# An antibody Fv against ThiS: a review of the interface

The target was the thiamine biosynthesis protein ThiS from Bacillales, a small sulfur carrier. The site comprised its C-terminal tail, the adjoining strands and nearby loops.

Target sequence: MQVLINGVTMTIPIDTNTVVQLLEHLKLNKELAIVEVNQVILQPEERDNTPIKEQDKIEIVQFVGGG

Starting Fv: VH: QVQLQESGPGLVKPSETLSLTCTVSGFSNPHYTIHWVRQAPGKGLEWLGVISYSGTAFYNTPFTSRLTISVDTSKNQFSLKLSSVTAADTAVYYCARTDFLDPAHWGQGTLVTVSS VL: EIVLTQSPDFQSVTPKEKVTITCRASQSVDFFFHWYQQKPDQSPKLLIKHADDLMSGIPSRFSGSGSGTDFTLTINSLEAEDAATYYCQQDVTLPPTFGQGTKLEIK

Folding the sequences together gives this model.
């Protein structure tokens, strides 16, 4: 499945169905990162239930990134 | 290699607007976030805010009424404007580039003095 | 807002001795906790990310430990070039915050 993260197209596992699962895949803080999906800012409590679909535009903000 | 350079006037009068530019070059990923951090002389570090490449900005609470952070993606330039400055806003201002996969890269900083 | 409190504020140290700097968070930051070195007239330099992950190019005499609320930076054999101010920093929540700093000087 392909999504746009911070302006970069990334291929993520097909079983990455929610924003929380995406953050776990990227090894990011699931509660710190500011997450915007298709220009809508998500609260931390919304991230478990926000689906990710093909070609979603995602912005992630964290001071020290993962890796 | 990634390079960040802050620029702007070194002296600003009280009550006026402090304006700074951060120019980013030498990077392989064009889409990143820019944080602004300042340090008053002899003091610690204070996070001011962040802007995403898409132009979405987030500000530290004390600055929400005075601070504007913006981006011009055609020039890879990030701007900070702080209105109604006082002597307490005298500091070295840093920009720092982060990517969700990479550690932060800091600029060299620029001193801004607020004085009559 | 999470307050980070460093100890000591200042330390004068003999070369080749072991130095320990501590940082305590007002609430848990898990391991989203980092150490910086700042020399005069320079920008901060990330030494250690995520409590104990030493950044590339940083000498192995530097190490970090801890999790949750209590963290330690250790310099096992101090070199003259290590004279600097050291800051802890968390980014588990916004705003990211820094400790007040620990200044190390060489005797």
């Amino acid at each position: 499945m392909q999504v746009l993260i911070n302006g970069v197209t990334m291929t993520i596992p097909i079983d990455t169905n929610t924003v929380v699962q995406l953050l776990e895949h990227l090894k990011l803080n699931k509660e710190l990162a500011i997450v915007e999906v298709n220009q809508v800012i998500l609260q931390p409590e919304e991230r478990d239930n926000t689906p990710i679909k093909e070609q979603d535009k995602i912005e992630i903000v964290q001071f020290v990134g993962g890796g | 290699q990634v390079q960040l350079q802050e620029s702007g006037p070194g002296l600003v009068k009280p009550s006026e607007t402090l304006s700074l530019t951060c120019t980013v070059s030498g990077f392989s990923n064009p889409h990143y976030t820019i944080h602004w951090v300042r340090q008053a002389p002899g003091k610690g570090l204070e996070w001011l805010g962040v802007i995403s490449y898409s132009g979405t900005a987030f500000y530290n609470t004390p600055f929400t009424s005075r601070l504007t952070i913006s981006v011009d993606t055609s020039k890879n330039q990030f701007s900070l404007k702080l209105s109604s400055v006082t002597a307490a806003d005298t500091a070295v201002y840093y920009c720092a580039r982060t990517d969700f996969l990479d550690p932060a890269h800091w600029g060299q900083g620029t001193l801004v003095t607020v004085s009559s | 807002e999470i307050v980070l409190t460093q100890s000591p504020d200042f330390q004068s140290v003999t070369p080749k001795e072991k130095v320990t700097i501590t940082c305590r968070a007002s609430q848990s930051v898990d391991f989203f906790f980092h150490w910086y070195q700042q020399k005069p007239d320079q920008s901060p330099k990330l030494l250690i990310k995520h409590a104990d992950d030493l950044m590339s190019g940083i000498p192995s005499r530097f190490s970090g430990s801890g999790s949750g609320t209590d963290f330690t930076l250790t310099i096992n054999s101090l070199e003259a070039e290590d004279a600097a101010t050291y800051y802890c920093q968390q980014d588990v929540t916004l705003p990211p915050t820094f400790g007040q700093g620990t200044k190390l000087e060489i005797k």

All structures and binding outcomes here were computed, and none was measured. H: and L: mark heavy- and light-chain residues, and target residues have no prefix. Numbering runs sequentially along each chain. Each trial edited the working design, meaning the best so far, and was compared with it.

In the starting model, F63 sat between the two variable domains, surrounded by residues including H:H35, H:V37, H:W47, H:W106, L:P96 and L:F98.

## The heavy-chain loops on the strands

The predicted call for H:T56->I was that binding went down. This CDR-H2 threonine had formed a hydrogen bond with E36, which an isoleucine side chain cannot do. The missing hydroxyl may have mattered, but the variant could not be placed reliably on the target. The edit was dropped.

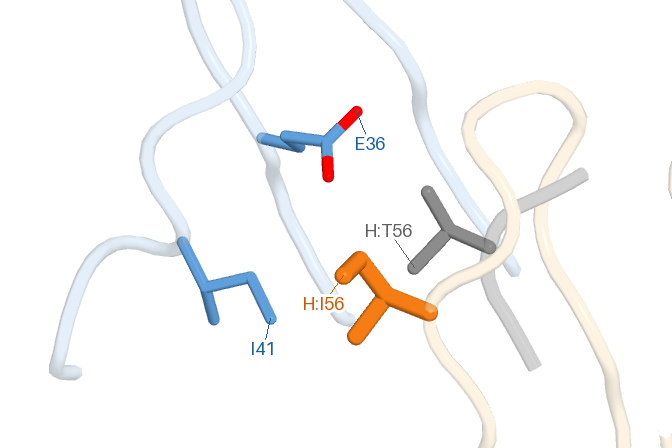
H:T56->I beside E36 and I41, with the old side chain gray, the new one orange and target residues blue. Only one of the repeated predictions is pictured each time, with dashes for its possible hydrogen bonds; the text counts only contacts that most of the models share.

For H:S52->Y/H:D99->S/H:F100->I, predicted binding was lower. H:F100 in CDR-H3 had lain against N6 and the hydrophobic patch of I5, M10, L26 and L28, while H:S52 had only grazed E59 and V61, and H:D99 had brushed G65. Isoleucine might have covered the patch less well, but with no dependable model of the complex, the loss could not be assigned to one edit. None was kept.

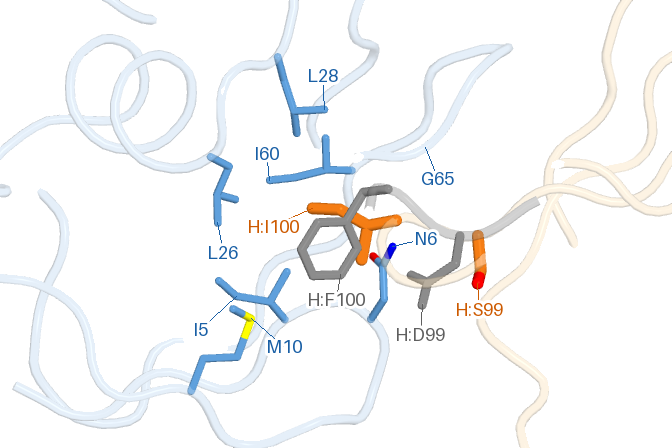
H:F100->I and H:D99->S with I5, M10, L26, L28 and G65.

## CDR-L3 beside N29 and E31

Introduced into this binder, L:V92->K was a neutral change for computed binding. Lysine preserved valine's backbone hydrogen bond to N29 and added a salt bridge with E31. Charged groups give up water to pair, which may have cancelled the benefit. Valine stayed.

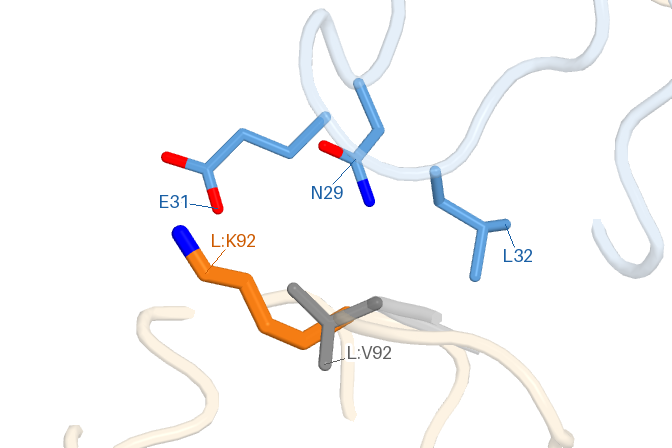
L:V92->K with N29, E31 and L32.

What L:V92->R did to predicted binding was essentially nothing. Arginine also paired with E31, but the backbone bond to N29 was gone. Neither positive side chain offered an advantage in this setting, and the start remained the working design.

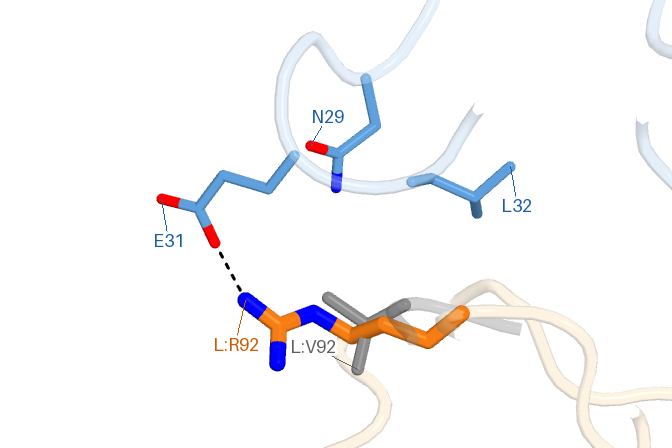
L:V92->R with N29, E31 and L32.

## CDR-H3 at the hydrophobic patch and tail

The call for H:F100->Y was flat modelled binding. Tyrosine kept the contacts with I5, M10 and L26 and the backbone bond to G66, while losing N6 and L28. The shared aromatic ring seemed to do the useful work, with no net gain from the hydroxyl. Phenylalanine was retained.

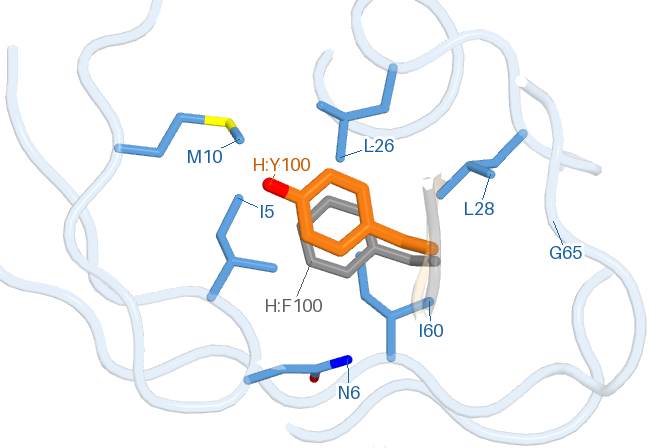
H:F100->Y among I5, N6, M10, L26 and L28.

For H:A104->I, predicted binding was higher. Alanine had scarcely reached F63, whereas isoleucine rested against both F63 and V64 and made a backbone-to-backbone hydrogen bond with V64. The larger hydrophobic side chain probably filled space beside the tail. Elsewhere, H:H31 gained a hydrogen bond to N6 and H:H35 one to the Q62 backbone, while H:T56 lost its bond to E36. The edit entered the working design.

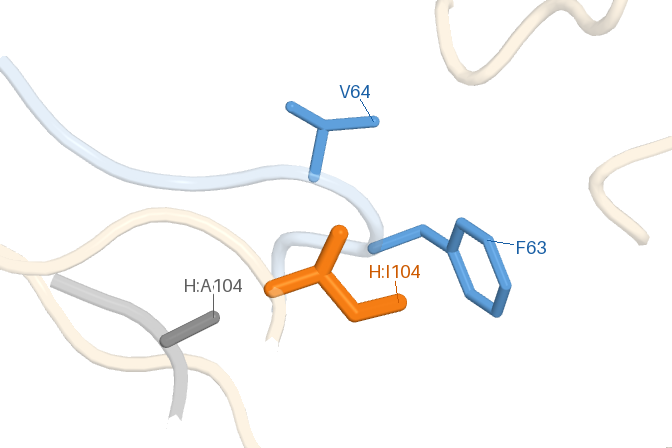
H:A104->I with F63 and V64.

## CDR-H2 beside E59

Once introduced, H:S54->M was a large setback for predicted binding. Serine had been hydrogen-bonded to E59. Methionine is longer and has no hydroxyl, so either crowding or the lost bond could have contributed, although its position was too uncertain to tell. Serine stayed.

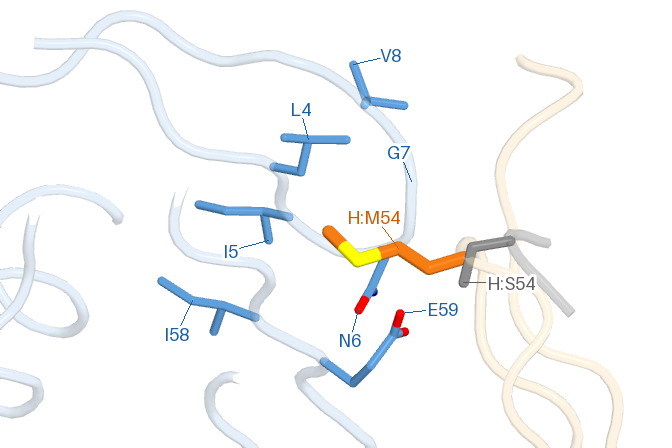
H:S54->M near N6, G7 and E59, with the variant laid onto the earlier design's pose.

Relative to the working design, H:P30->A/H:S54->D/L:K49->G reduced computed binding. H:P30 had leaned on V8, H:S54 had bonded to E59, and the framework residue L:K49 had lightly met V64 and G67. Aspartate next to E59 could have caused charge repulsion, but the edits were not separated and no trustworthy pose emerged. All were discarded.

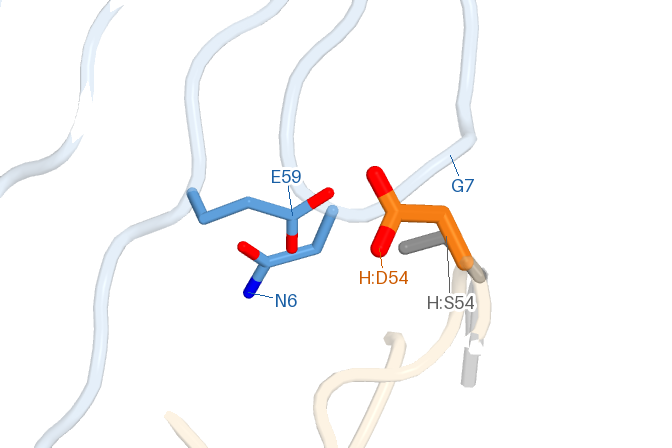
H:S54->D near N6, G7 and E59, superposed on the earlier design's pose.

## CDR-L3 and the E31 loop

The predicted call for L:V92->R, now alongside H:I104, was that binding went up. Like valine, arginine only skimmed E31, L32 and A33, and it added a faint contact with P44. Across the interface, the backbones of H:S54 and N6 gained a hydrogen bond. The local contacts did not explain the gain, and the earlier neutral result suggested that the edit's value depended on the rest of the binder. It was carried forward.

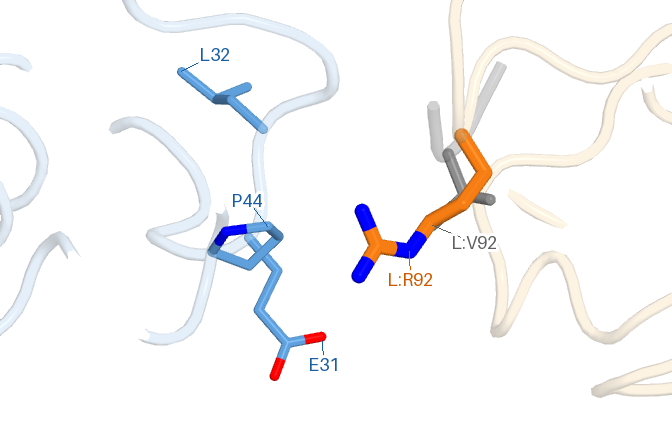
L:V92->R with E31, L32 and P44.

## The heavy chain across the strand face

For H:T56->I on this working design, predicted binding was far lower. Threonine had by now been lying against E59 and hydrogen-bonding to it, whereas isoleucine met E36 and I41. CDR-H1 changed too: H:P30 and H:H31 lost V8, and H:H31 lost its backbone bond to N6. A nonpolar side chain among these acidic residues apparently disturbed the seating of both loops. The edit was rejected.

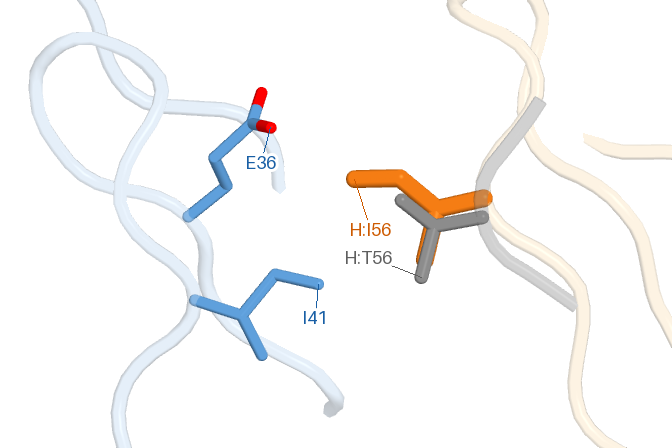
H:T56->I with E36 and I41, the old binder laid onto the new pose.

Introduced together, H:T56->I/H:F58->I/H:F100->W were a severe setback for modelled binding. H:I56 again traded E59 for E36 and I41, and H:I58 kept I34 but lost the ring's reach to I41 and V61. H:W100 still covered the hydrophobic patch, with its backbone bond moving from G67 to G66. Because H:T56->I alone had caused a large predicted loss, the other edits could not be judged. None was adopted.

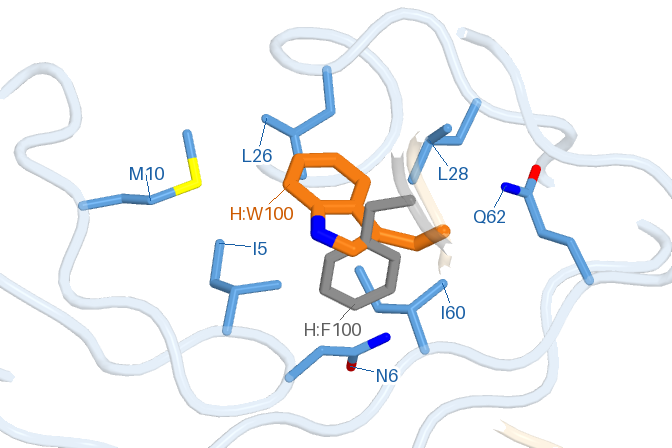
H:F100->W with I5, M10, L26 and L28, the old binder laid onto the new pose.

## Both chains along the tail

What H:L101->I/H:P103->T/L:H50->Y did to predicted binding was improve it greatly. In CDR-L2, histidine had made no consistent contact, while tyrosine lay against V64 and hydrogen-bonded to the G65 backbone. In CDR-H3, H:T103 met V64 where proline had met G66, and H:I101, like leucine, only brushed G66 and G67. Elsewhere, L:R92 gained a bond to the E31 backbone, and the backbone bond with N6 passed from H:S54 to H:Y53. Closer enclosure of V64 was a plausible cause, though no single edit could be credited. All three joined the working design.

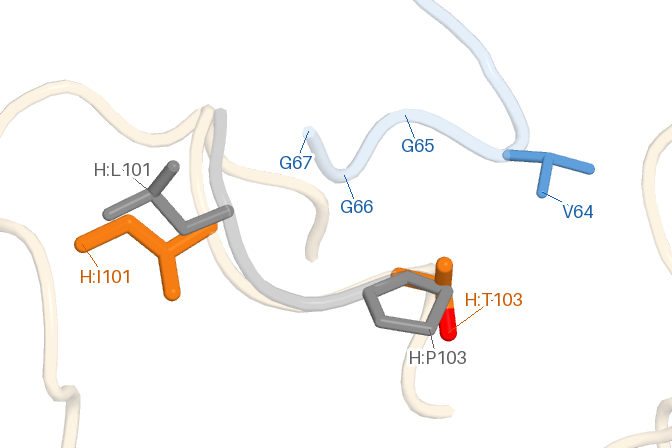
H:P103->T and H:L101->I along V64, G65, G66 and G67.

## The heavy-chain loops around N6 and E59

The call for H:S52->I was that computed binding went sharply down. Serine had touched N6 and hydrogen-bonded to E59, while isoleucine contacted E36 instead. H:P30 and H:H31 lost V8, as they had with H:T56->I. This suggested that small polar residues in CDR-H2 also helped position CDR-H1. Serine was kept.

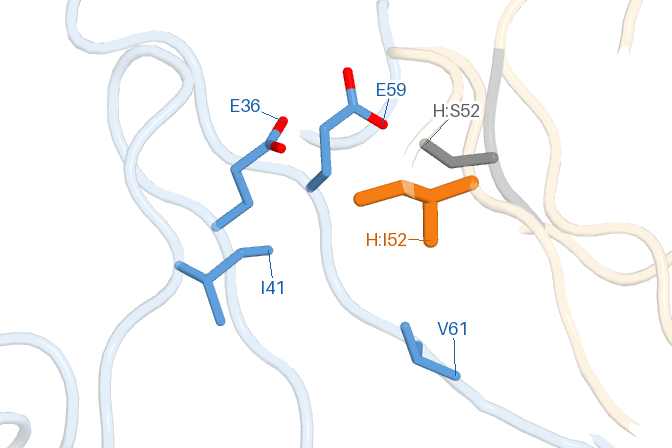
H:S52->I with E36, I41, E59 and V61, the old binder laid onto the new pose.

For H:S52->K/H:T98->N/H:I101->V, predicted binding was much lower. Lysine exchanged serine's N6 and E59 contacts for a salt bridge with E36 and contact with V61. Asparagine kept threonine's bond to the F63 backbone but lost its close fit against Q62 and F63, while valine stayed peripheral. The salt bridge evidently did not offset the combined losses, which again included V8. The set was dropped.

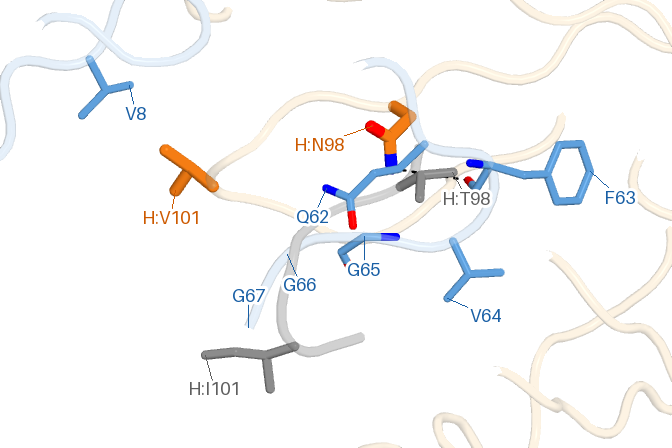
H:T98->N and H:I101->V with V8 and the stretch from Q62 to G67.

Introduced alone, H:S54->N was a major setback for predicted binding. Asparagine preserved the hydrogen bond to E59 and added contact with G7, but the neighbouring H:Y53 lost its backbone bond with N6. Taken with the methionine and aspartate variants, this implied that the position needed serine's small size, and that bonding to E59 was not enough. The edit was left out.

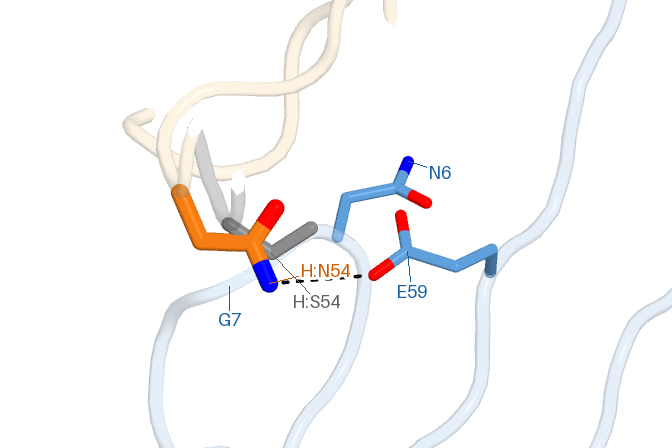
H:S54->N with N6, G7 and E59.

Against the working design, H:H31->Q/H:H35->W/H:S52->L greatly reduced modelled binding. Glutamine met only G7, where histidine had engaged I5, N6, V8 and M10. Tryptophan kept F63 and added V61 but lost the bond to the Q62 backbone. Leucine spread over I34, E36, E59 and V61 without serine's hydrogen bond. H:W47 also lost F63, so the added bulk may have displaced the target, though the edits' shares were unresolved. None was retained.

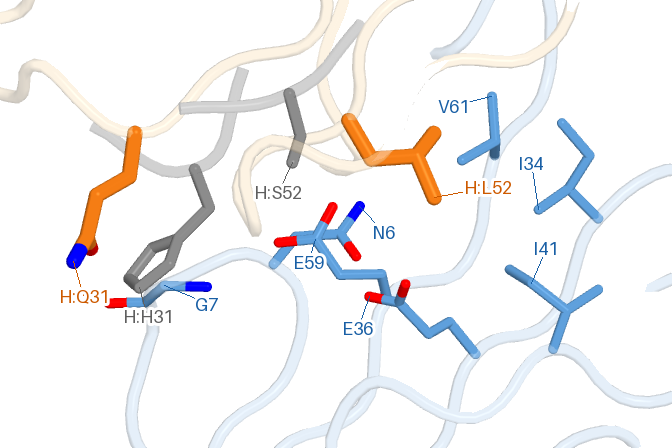
H:S52->L and H:H31->Q with N6, G7, E36 and E59, the old binder laid onto the new pose.

## The whole interface

The best design carried H:L101->I/H:P103->T/H:A104->I/L:H50->Y/L:V92->R. Its predicted binding was far better than the start's, and its interface was modelled with confidence.

Final Fv: VH: QVQLQESGPGLVKPSETLSLTCTVSGFSNPHYTIHWVRQAPGKGLEWLGVISYSGTAFYNTPFTSRLTISVDTSKNQFSLKLSSVTAADTAVYYCARTDFIDTIHWGQGTLVTVSS VL: EIVLTQSPDFQSVTPKEKVTITCRASQSVDFFFHWYQQKPDQSPKLLIKYADDLMSGIPSRFSGSGSGTDFTLTINSLEAEDAATYYCQQDRTLPPTFGQGTKLEIK

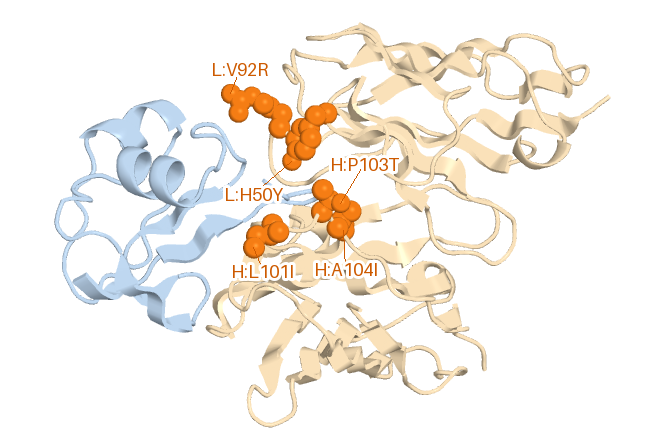
The final complex, with the target pale blue, the binder pale orange and side chains that differ from the start as orange spheres.

The predictions favored a binder that enclosed the ThiS tail. F63 occupied a largely hydrophobic pocket between the domains, where isoleucine served better than alanine at H:104. V64 was flanked by H:I104, H:T103 and the aromatic L:Y50, the latter two supported only as part of a combined change. Hydrogen bonds held the tail's backbone, the main handle that its glycines offer.

Beside the tail, the models favored an aromatic ring at H:100 over the hydrophobic patch, with phenylalanine and tyrosine about equal. Arginine at L:92 ended up paired with E31, but helped only once H:I104 was present.

On the strands, the predictions favored small hydroxyl side chains around E59, namely H:S52, H:S54 and H:T56, with CDR-H1 resting on V8. They argued against larger or more hydrophobic replacements at those CDR-H2 positions, even when the new side chain made contacts of its own.